Designing a minibinder against a GntR family transcriptional regulator

How do you get a small protein to settle on a greasy patch bordered by charges? Our site, on a GntR family transcriptional regulator from Paracoccaceae, is mostly helical, with leucine, isoleucine and phenylalanine among glutamates and arginines. A binder must cover the hydrocarbon while leaving those charges with water or a partner. Every structure and binding effect here is a computer prediction, with nothing measured.

Here is the target: MRPTGIPAKATRASRLAEDVRQAILDGKMPPGAKINLDRLRDAYGVSLSPLREAVARLTHTGLVELEDQRGYRIADVSPDNLAEVTRLRAELESLAVGIATNNAGLDWEAAVMAAQHRLARTDPAQNPAAWDAAHTNLHTTLAAGAGMPILSEFCLVLMGLAERYRRICGASATPDDLAEHAEIAGAAAVRRDAGTASRLLRDHIERGGERLLHQFRTMTGAMP

And here is the 64-residue starting binder: MNEEFLEAAKKAKDAKSAKKILKKFQKKAKKSSGSSSSSGLSYEEKIGALPILLALAENIRENQ

Predicted starting complex, target first:
Amino acid sequence: MRPTGIPAKATRASRLAEDVRQAILDGKMPPGAKINLDRLRDAYGVSLSPLREAVARLTHTGLVELEDQRGYRIADVSPDNLAEVTRLRAELESLAVGIATNNAGLDWEAAVMAAQHRLARTDPAQNPAAWDAAHTNLHTTLAAGAGMPILSEFCLVLMGLAERYRRICGASATPDDLAEHAEIAGAAAVRRDAGTASRLLRDHIERGGERLLHQFRTMTGAMP
Amino acid sequence: MNEEFLEAAKKAKDAKSAKKILKKFQKKAKKSSGSSSSSGLSYEEKIGALPILLALAENIRENQ
């Protein structure tokens, strides 16, 4: 029943890293907070060695920062950082989907349509966390077809940072979001129209980022 | 060092060129850092790659 091919030791550290990542996204480890390894060890019931490895892996996500000789800290948030993340996502994800649309094969097409289907079947009002996960999975799938690990890993980092902002804001999907994702998936995986897929994805990211930036400023007390 | 990759990125017109540039960059960056990890990019590799990725995105967009 479990996915195979993951070594047991890597799976333990990888599972632990993913658990900590989810705690960060859920706000249980707030922005700017110092990571207390002893407290995490006790909370997760593990030894310090795999926990240190898991936290160190999270520095590659942008959610955790290593402070020289002071340990690890949860990365800060700000309106400027959110705007930067949105701008970079627009550039890099549109590049990635354009490349994928021109070059990826049938397995990618099927993966995109499956990811879109799952997103379409998830009700954001009833299960916002599941919707966010399905939303990120569609974007990740679109970018992965580029076959360019450096590009894909950067996109994944930026998507995770954006996901944290959505969770902080309690952002809701709009009725237009479903139609926009369907149009992007259709352009990319069905019509193989790279220019349209790139433009639609860029526009989608920019519109979502503007809404999210407005929400974030309102929550942090920035006056209109 | 990274200037040669950046100049190549400014001239790349398609996905094959972009893929080759990034693969060469990744190989050179791993050789310089001494990293033997095959599982992902180090923080330094990601930072060094960002200007190249942005140049690729801008150039390909402007040629479409």

The start, which has no reliable modelled pose, is our first lead. Each step makes one or more swaps in the current lead.

Step 1. We begin with p.Ala57Val in the binder's third helix, and it comes out behind in the prediction. Valine is bulkier than alanine and less comfortable in a helix, which may matter, but neither version docks convincingly enough to offer contacts as evidence.

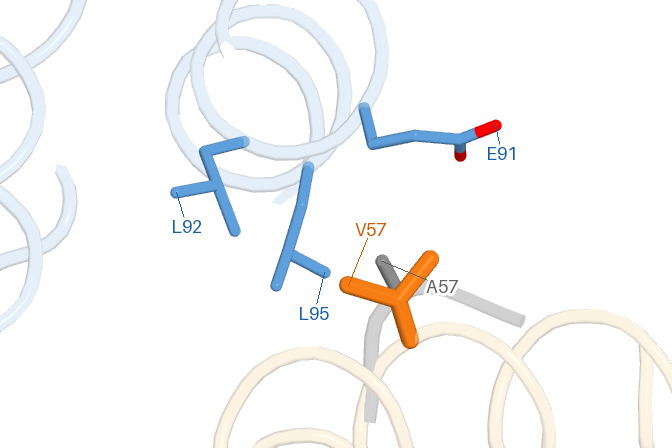
The site of p.Ala57Val near target Glu91, Leu92 and Leu95, with the old side chain gray, the new one orange and target residues blue, as in all the close-ups. Each close-up shows one of several predicted models, with close polar atoms joined by dashes; the description keeps to bonds found in a majority of the models.

Step 2. On the same helix, p.Leu53Phe comes out level with the current lead. An aromatic ring offers more hydrophobic surface, yet the binder's placement remains uncertain. We keep leucine.

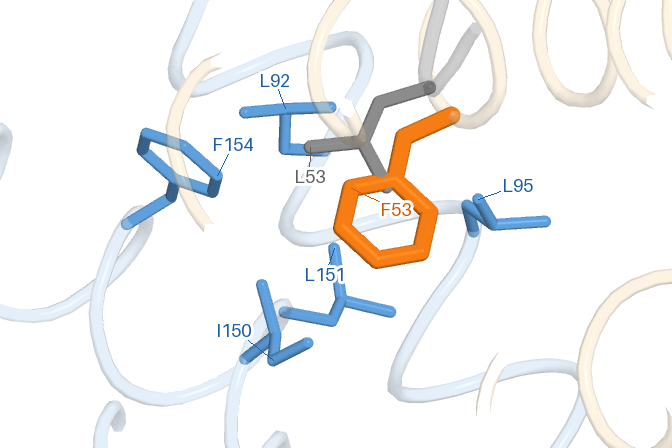
A view of p.Leu53Phe with target Leu92, Leu95, Ile150, Leu151 and Phe154.

Step 3. Now take p.Leu41Asn in a loop, with p.Leu54Asn and p.Leu56Ile in the third helix. Together they fall behind in the prediction. Trading leucines for polar amides could weaken packing, though without a dependable pose we cannot assign a cause.

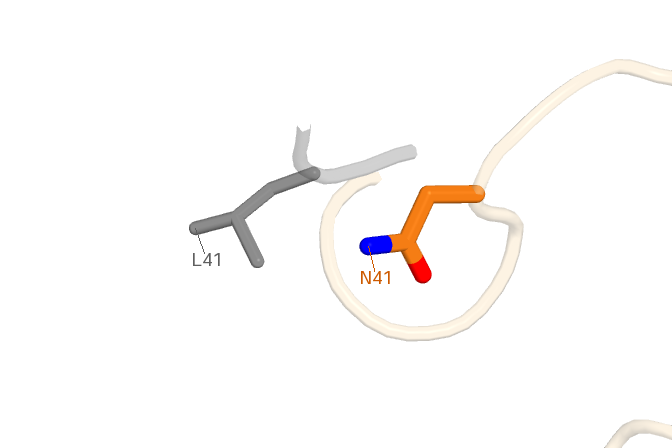
The p.Leu41Asn swap, with the old binder laid onto the new pose and no target residue near enough to draw.

Step 4. By itself, p.Leu41Lys comes out behind. The loop gains a positive charge and the binder still finds no definite seat, so contacts cannot explain the loss.

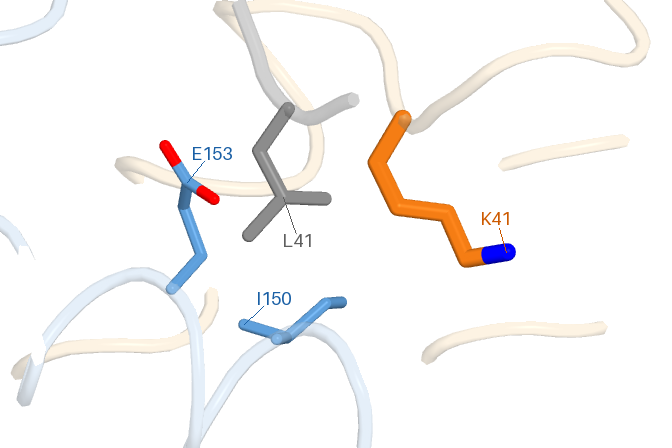
The p.Leu41Lys swap beside target Ile150 and Glu153.

Step 5. With p.Ala57Phe, the prediction puts the variant behind. Again there is no trustworthy pose. Both larger side chains tried here have lost ground, suggesting that this position favors something small.

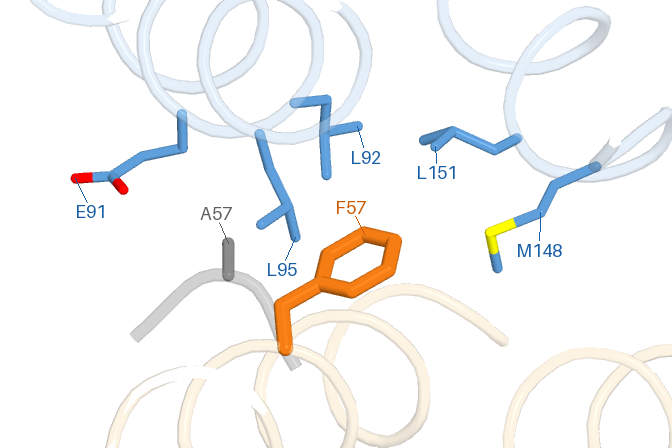
A view of p.Ala57Phe with target Glu91, Leu92, Leu95, Met148 and Leu151.

Step 6. In the binder's second helix, p.Ala15His comes out far ahead in the prediction and becomes the current lead. We now have a credible pose, with His15 lying against target Gly98, Ile99 and Ala194. Glycine and alanine leave room on a helix surface, and the flat histidine ring plausibly fills a hollow that a methyl group could not.

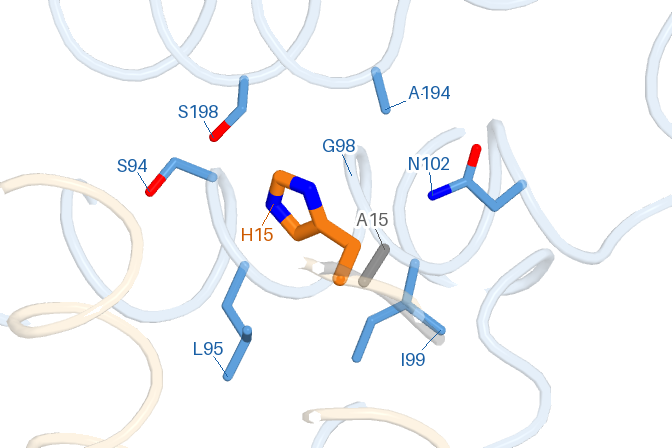
The p.Ala15His swap near target Gly98, Ile99, Asn102 and Ala194, with the old binder laid onto the new pose.

Step 7. Combining p.Phe25Arg in the second helix with p.Leu53Tyr and p.Leu56Ser in the third leaves the design far behind. In the current lead, binder Phe25 meets target Ile150, Leu53 meets Leu151 and Phe154, and Leu56 meets Leu95. Each swap brings a polar group to a hydrophobic contact, a likely reason the pose becomes uncertain, though we cannot separate their effects.

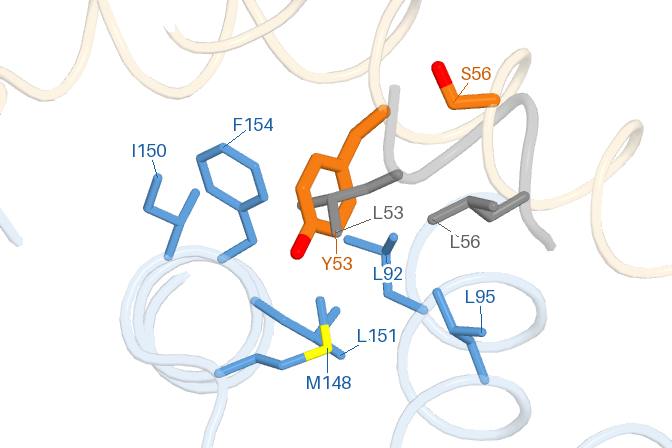
The p.Leu53Tyr and p.Leu56Ser swaps among target Leu92, Leu95, Ile150, Leu151 and Phe154.

Step 8. Next come p.Gln26Leu, p.Leu56Trp and p.Arg61Pro, which finish far behind in the prediction. Binder Gln26 had rested on target Ile150 and Leu56 on Leu95, while Arg61 formed a salt bridge with Glu91 despite lying near the like-charged Arg202. The variant has no clear pose. Proline cannot make that bridge and disrupts helices, and tryptophan may be too large, so there are several suspects.

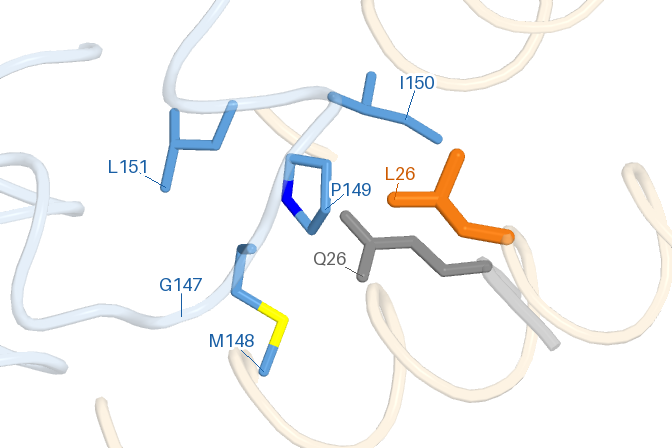
The p.Gln26Leu swap near target Met148, Pro149 and Ile150, with the variant laid onto the earlier design's pose.

Step 9. The set p.Lys19Tyr, p.Leu53Ile and p.Leu56Asn comes out far behind. Binder Lys19, in the second helix, had lain along target Ile99, Asn103 and Met148, hydrogen bonding to Asn103. The leucines had covered target Leu151, Phe154 and Leu95. Docking is no longer reliable. Notice that every set replacing binder Leu56 has lost, though always with other swaps alongside.

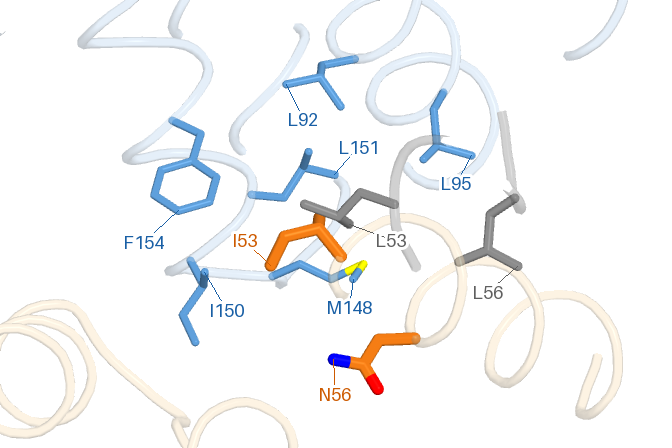
A view of p.Leu53Ile and p.Leu56Asn with target Leu92, Leu95, Met148, Leu151 and Phe154.

Step 10. Try p.His15Asp, p.Gln26Glu and p.Leu53Phe, and the prediction places them behind. Binder Asp15 keeps target Gly98 and Ile99 and gains a hydrogen bond to Asn102, but loses Ala194. Glu26 only grazes the region around target Ile150, while Phe53 extends its reach to Leu92, Leu95 and Ile150. Perhaps placing carboxylates beside nonpolar surface costs more than the new contacts repay.

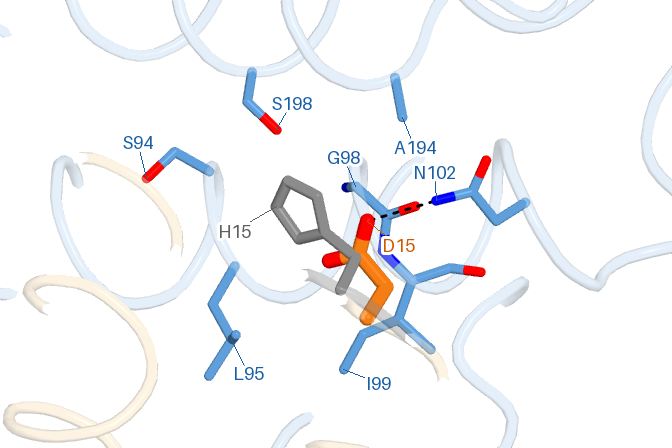
The p.His15Asp swap with target Gly98, Ile99, Asn102 and Ala194.

Step 11. Back in the loop, p.Leu41Val comes out about even. Valine touches target Ile150 just as leucine did. Binder Ala49 gains contact with that residue as Phe25 loses it, and binder Leu54 leaves target Leu92. Either hydrophobic side chain seems adequate at 41, and the current lead stands.

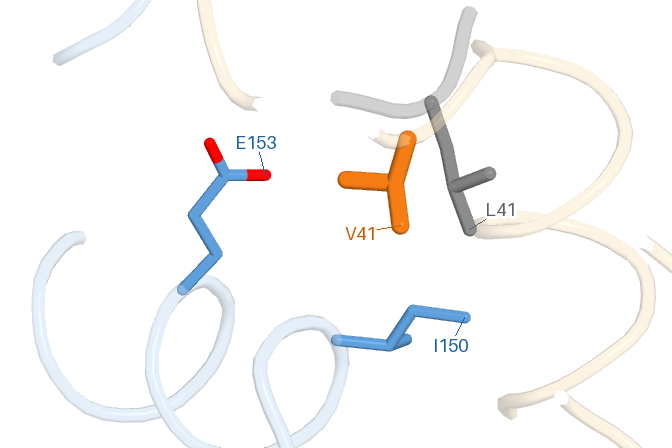
The p.Leu41Val swap beside target Ile150 and Glu153.

Step 12. For p.Gln26Val, the prediction is essentially a tie. The shorter valine merely brushes target Ile150, and binder Lys46 picks up contact there while Phe25 lets go. Glutamine stays, although its hold on Ile150 appears dispensable.

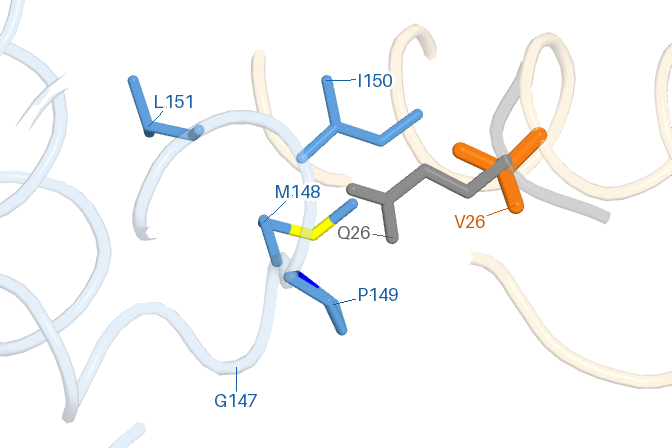
A view of p.Gln26Val with target Gly147, Met148, Pro149, Ile150 and Leu151.

Step 13. In the third helix, p.Lys46Gly comes out far behind. Binder Lys46 had stretched across target Glu153 and Phe154, forming a salt bridge with the glutamate; glycine retains only a faint touch on Phe154. Lysine probably suits this border because it offers both hydrocarbon and a positive tip. Glycine removes both and may also loosen the helix.

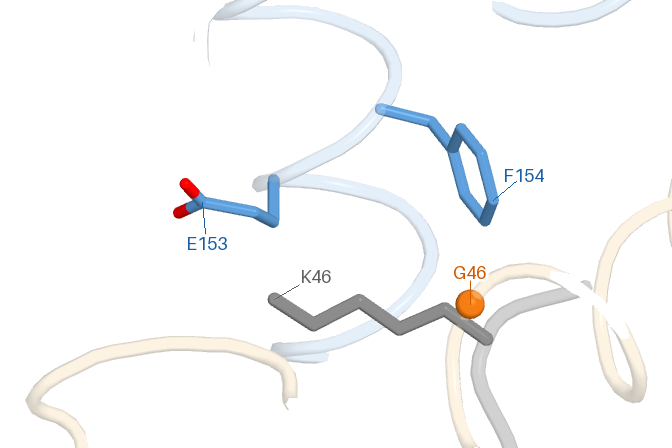
The p.Lys46Gly swap opposite target Glu153 and Phe154.

Step 14. Together, p.Lys23Leu, p.Ala49Val and p.Arg61Leu land far behind in the prediction. Binder Leu23 keeps the lysine's contact with target Met148, and Val49 settles on Ile150 and Phe154, where alanine only skimmed Ile150. Leu61 stays against target Arg202, removing the charge repulsion but also the bridge to Glu91, and binder Lys46 packs less against Glu153. The weakened contacts with these glutamates may outweigh the added hydrophobic packing.

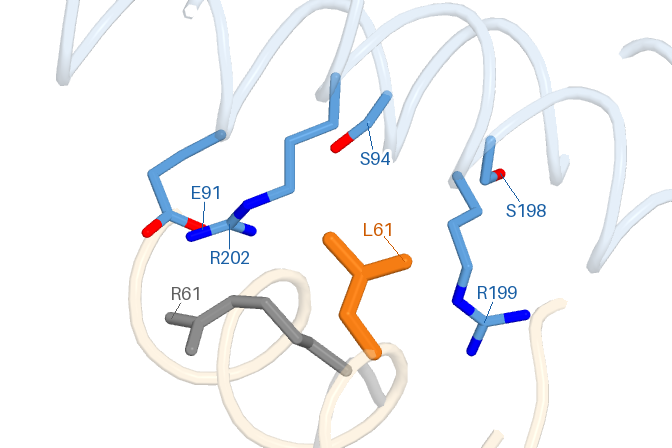
The p.Arg61Leu swap among target Glu91, Ser94, Ser198, Arg199 and Arg202.

Step 15. We turn to p.Ala49Tyr, p.Ala57Met and, at the binder's tail, p.Gln64Arg; the trio comes out far behind, with no settled pose. Binder Ala57 had sat against target Glu91 and Leu95, while Ala49 was just within reach of Ile150, and Gln64 of Gly195, Ser198 and Arg202. Crowding at 57 would fit the earlier swaps there, but the bulky tyrosine or a new positive charge near target Arg202 could also be responsible.

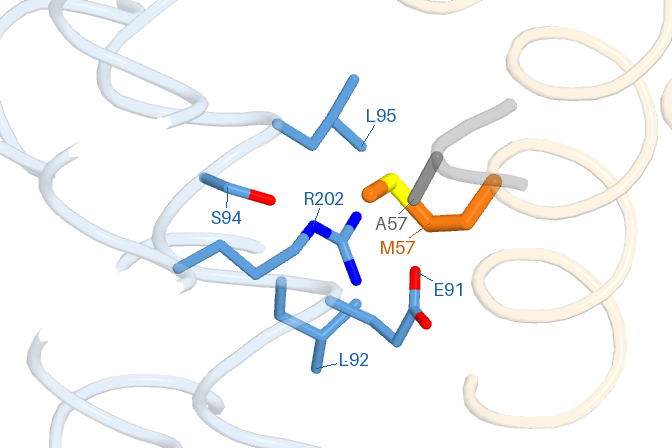
A view of p.Ala57Met with target Glu91, Leu92, Ser94, Leu95 and Arg202.

Step 16. The single swap p.Lys19Ala comes out ahead in the prediction and gives us a new lead. Alanine keeps contact with target Ile99 but gives up Met148 and Asn103, hydrogen bond included. The contacts alone do not explain the gain. Possibly a small, helix-favoring residue avoids the cost of confining a long, charged side chain.

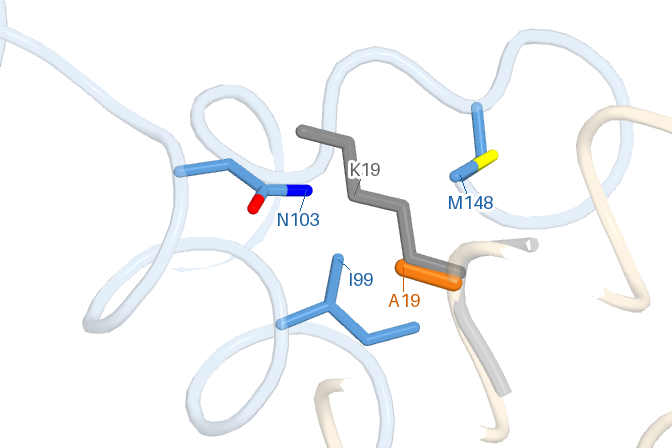
The p.Lys19Ala swap near target Ile99, Asn103 and Met148.

Step 17. With p.Ser36Lys and p.Ser38Leu in the loop, plus p.Leu53Phe, the design comes out ahead, and all three pass into the current lead. Binder Lys36, like the serine, has no lasting target contact. Leu38 newly covers target Pro149 and Ile150, and Phe53 adds Leu92, Leu95 and Ile150 to Leu151 and Phe154. Meanwhile binder Leu41 leaves Ile150, Ala19 leaves Ile99, and Leu50 shifts from Phe154 to Leu92. Fuller hydrophobic coverage is a reasonable explanation, but no single swap earns the credit: Phe53 alone made no difference before there was a pose.

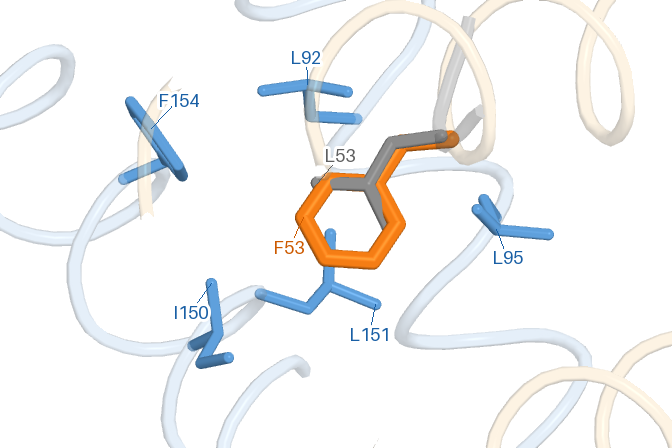
The p.Leu53Phe swap among target Leu92, Leu95, Ile150, Leu151 and Phe154.

Step 18. Enlarging side chains with p.Ala18Tyr, p.Phe53Trp and p.Leu54Phe puts the design far behind in the prediction. Binder Ala18, in the second helix, had lightly touched target Leu95 and Ile99; Phe53 had occupied the hydrophobic patch, and Leu54 had met Leu88 and Glu91. The pose is now uncertain, possibly because the combined bulk no longer fits.

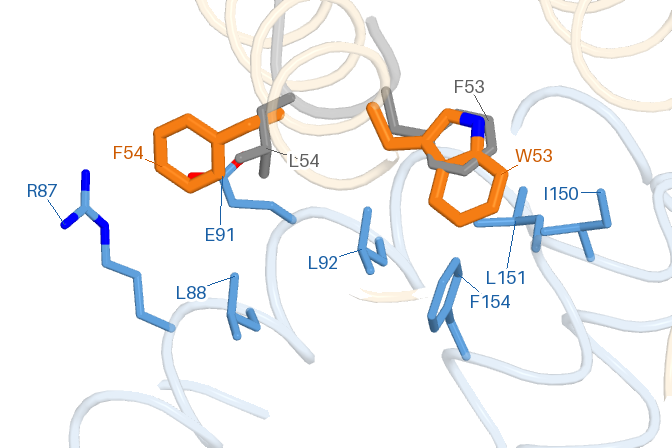
A view of p.Phe53Trp and p.Leu54Phe with target Leu88, Glu91, Leu92, Leu151 and Phe154.

The best design is therefore the one from step 17, carrying p.Ala15His, p.Lys19Ala, p.Ser36Lys, p.Ser38Leu and p.Leu53Phe. It comes out far ahead of the start in the prediction, with a confidently modelled interface.

Its sequence is: MNEEFLEAAKKAKDHKSAAKILKKFQKKAKKSSGSKSLSGLSYEEKIGALPIFLALAENIRENQ

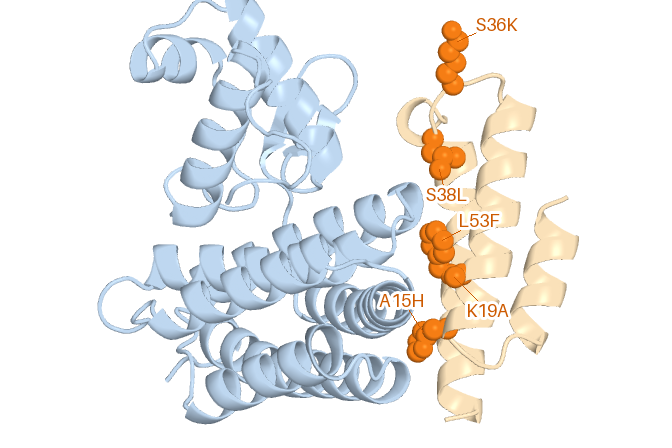
The whole final complex, with the target pale blue, the binder pale orange and side chains that differ from the start as orange spheres.

So what does this target want? The predictions favor histidine at binder position 15, against target Leu95, Gly98, Ile99 and Ala194, and alanine over lysine at 19. They favor hydrophobic cover from the third helix: binder Phe53 amid target Leu92, Leu95, Ile150, Leu151 and Phe154, flanked by binder Ile47, Leu50, Leu54 and Leu56. Binder Leu38 extends that cover to target Pro149 and Ile150, while binder Leu22, Lys23 and Gln26 meet Met148. Support for Phe53 and Leu38 comes from a combined change.

At the borders, the predictions favor long, positive side chains, with binder Lys46 paired to target Glu153 and, less directly tested, Arg61 to Glu91. They argue against glycine at 46 and against enlarging Ala57. More tentatively, since these swaps came in groups, avoid polar residues on the hydrophobic face, acid at 15, proline at 61 and tryptophan at 53 or 56.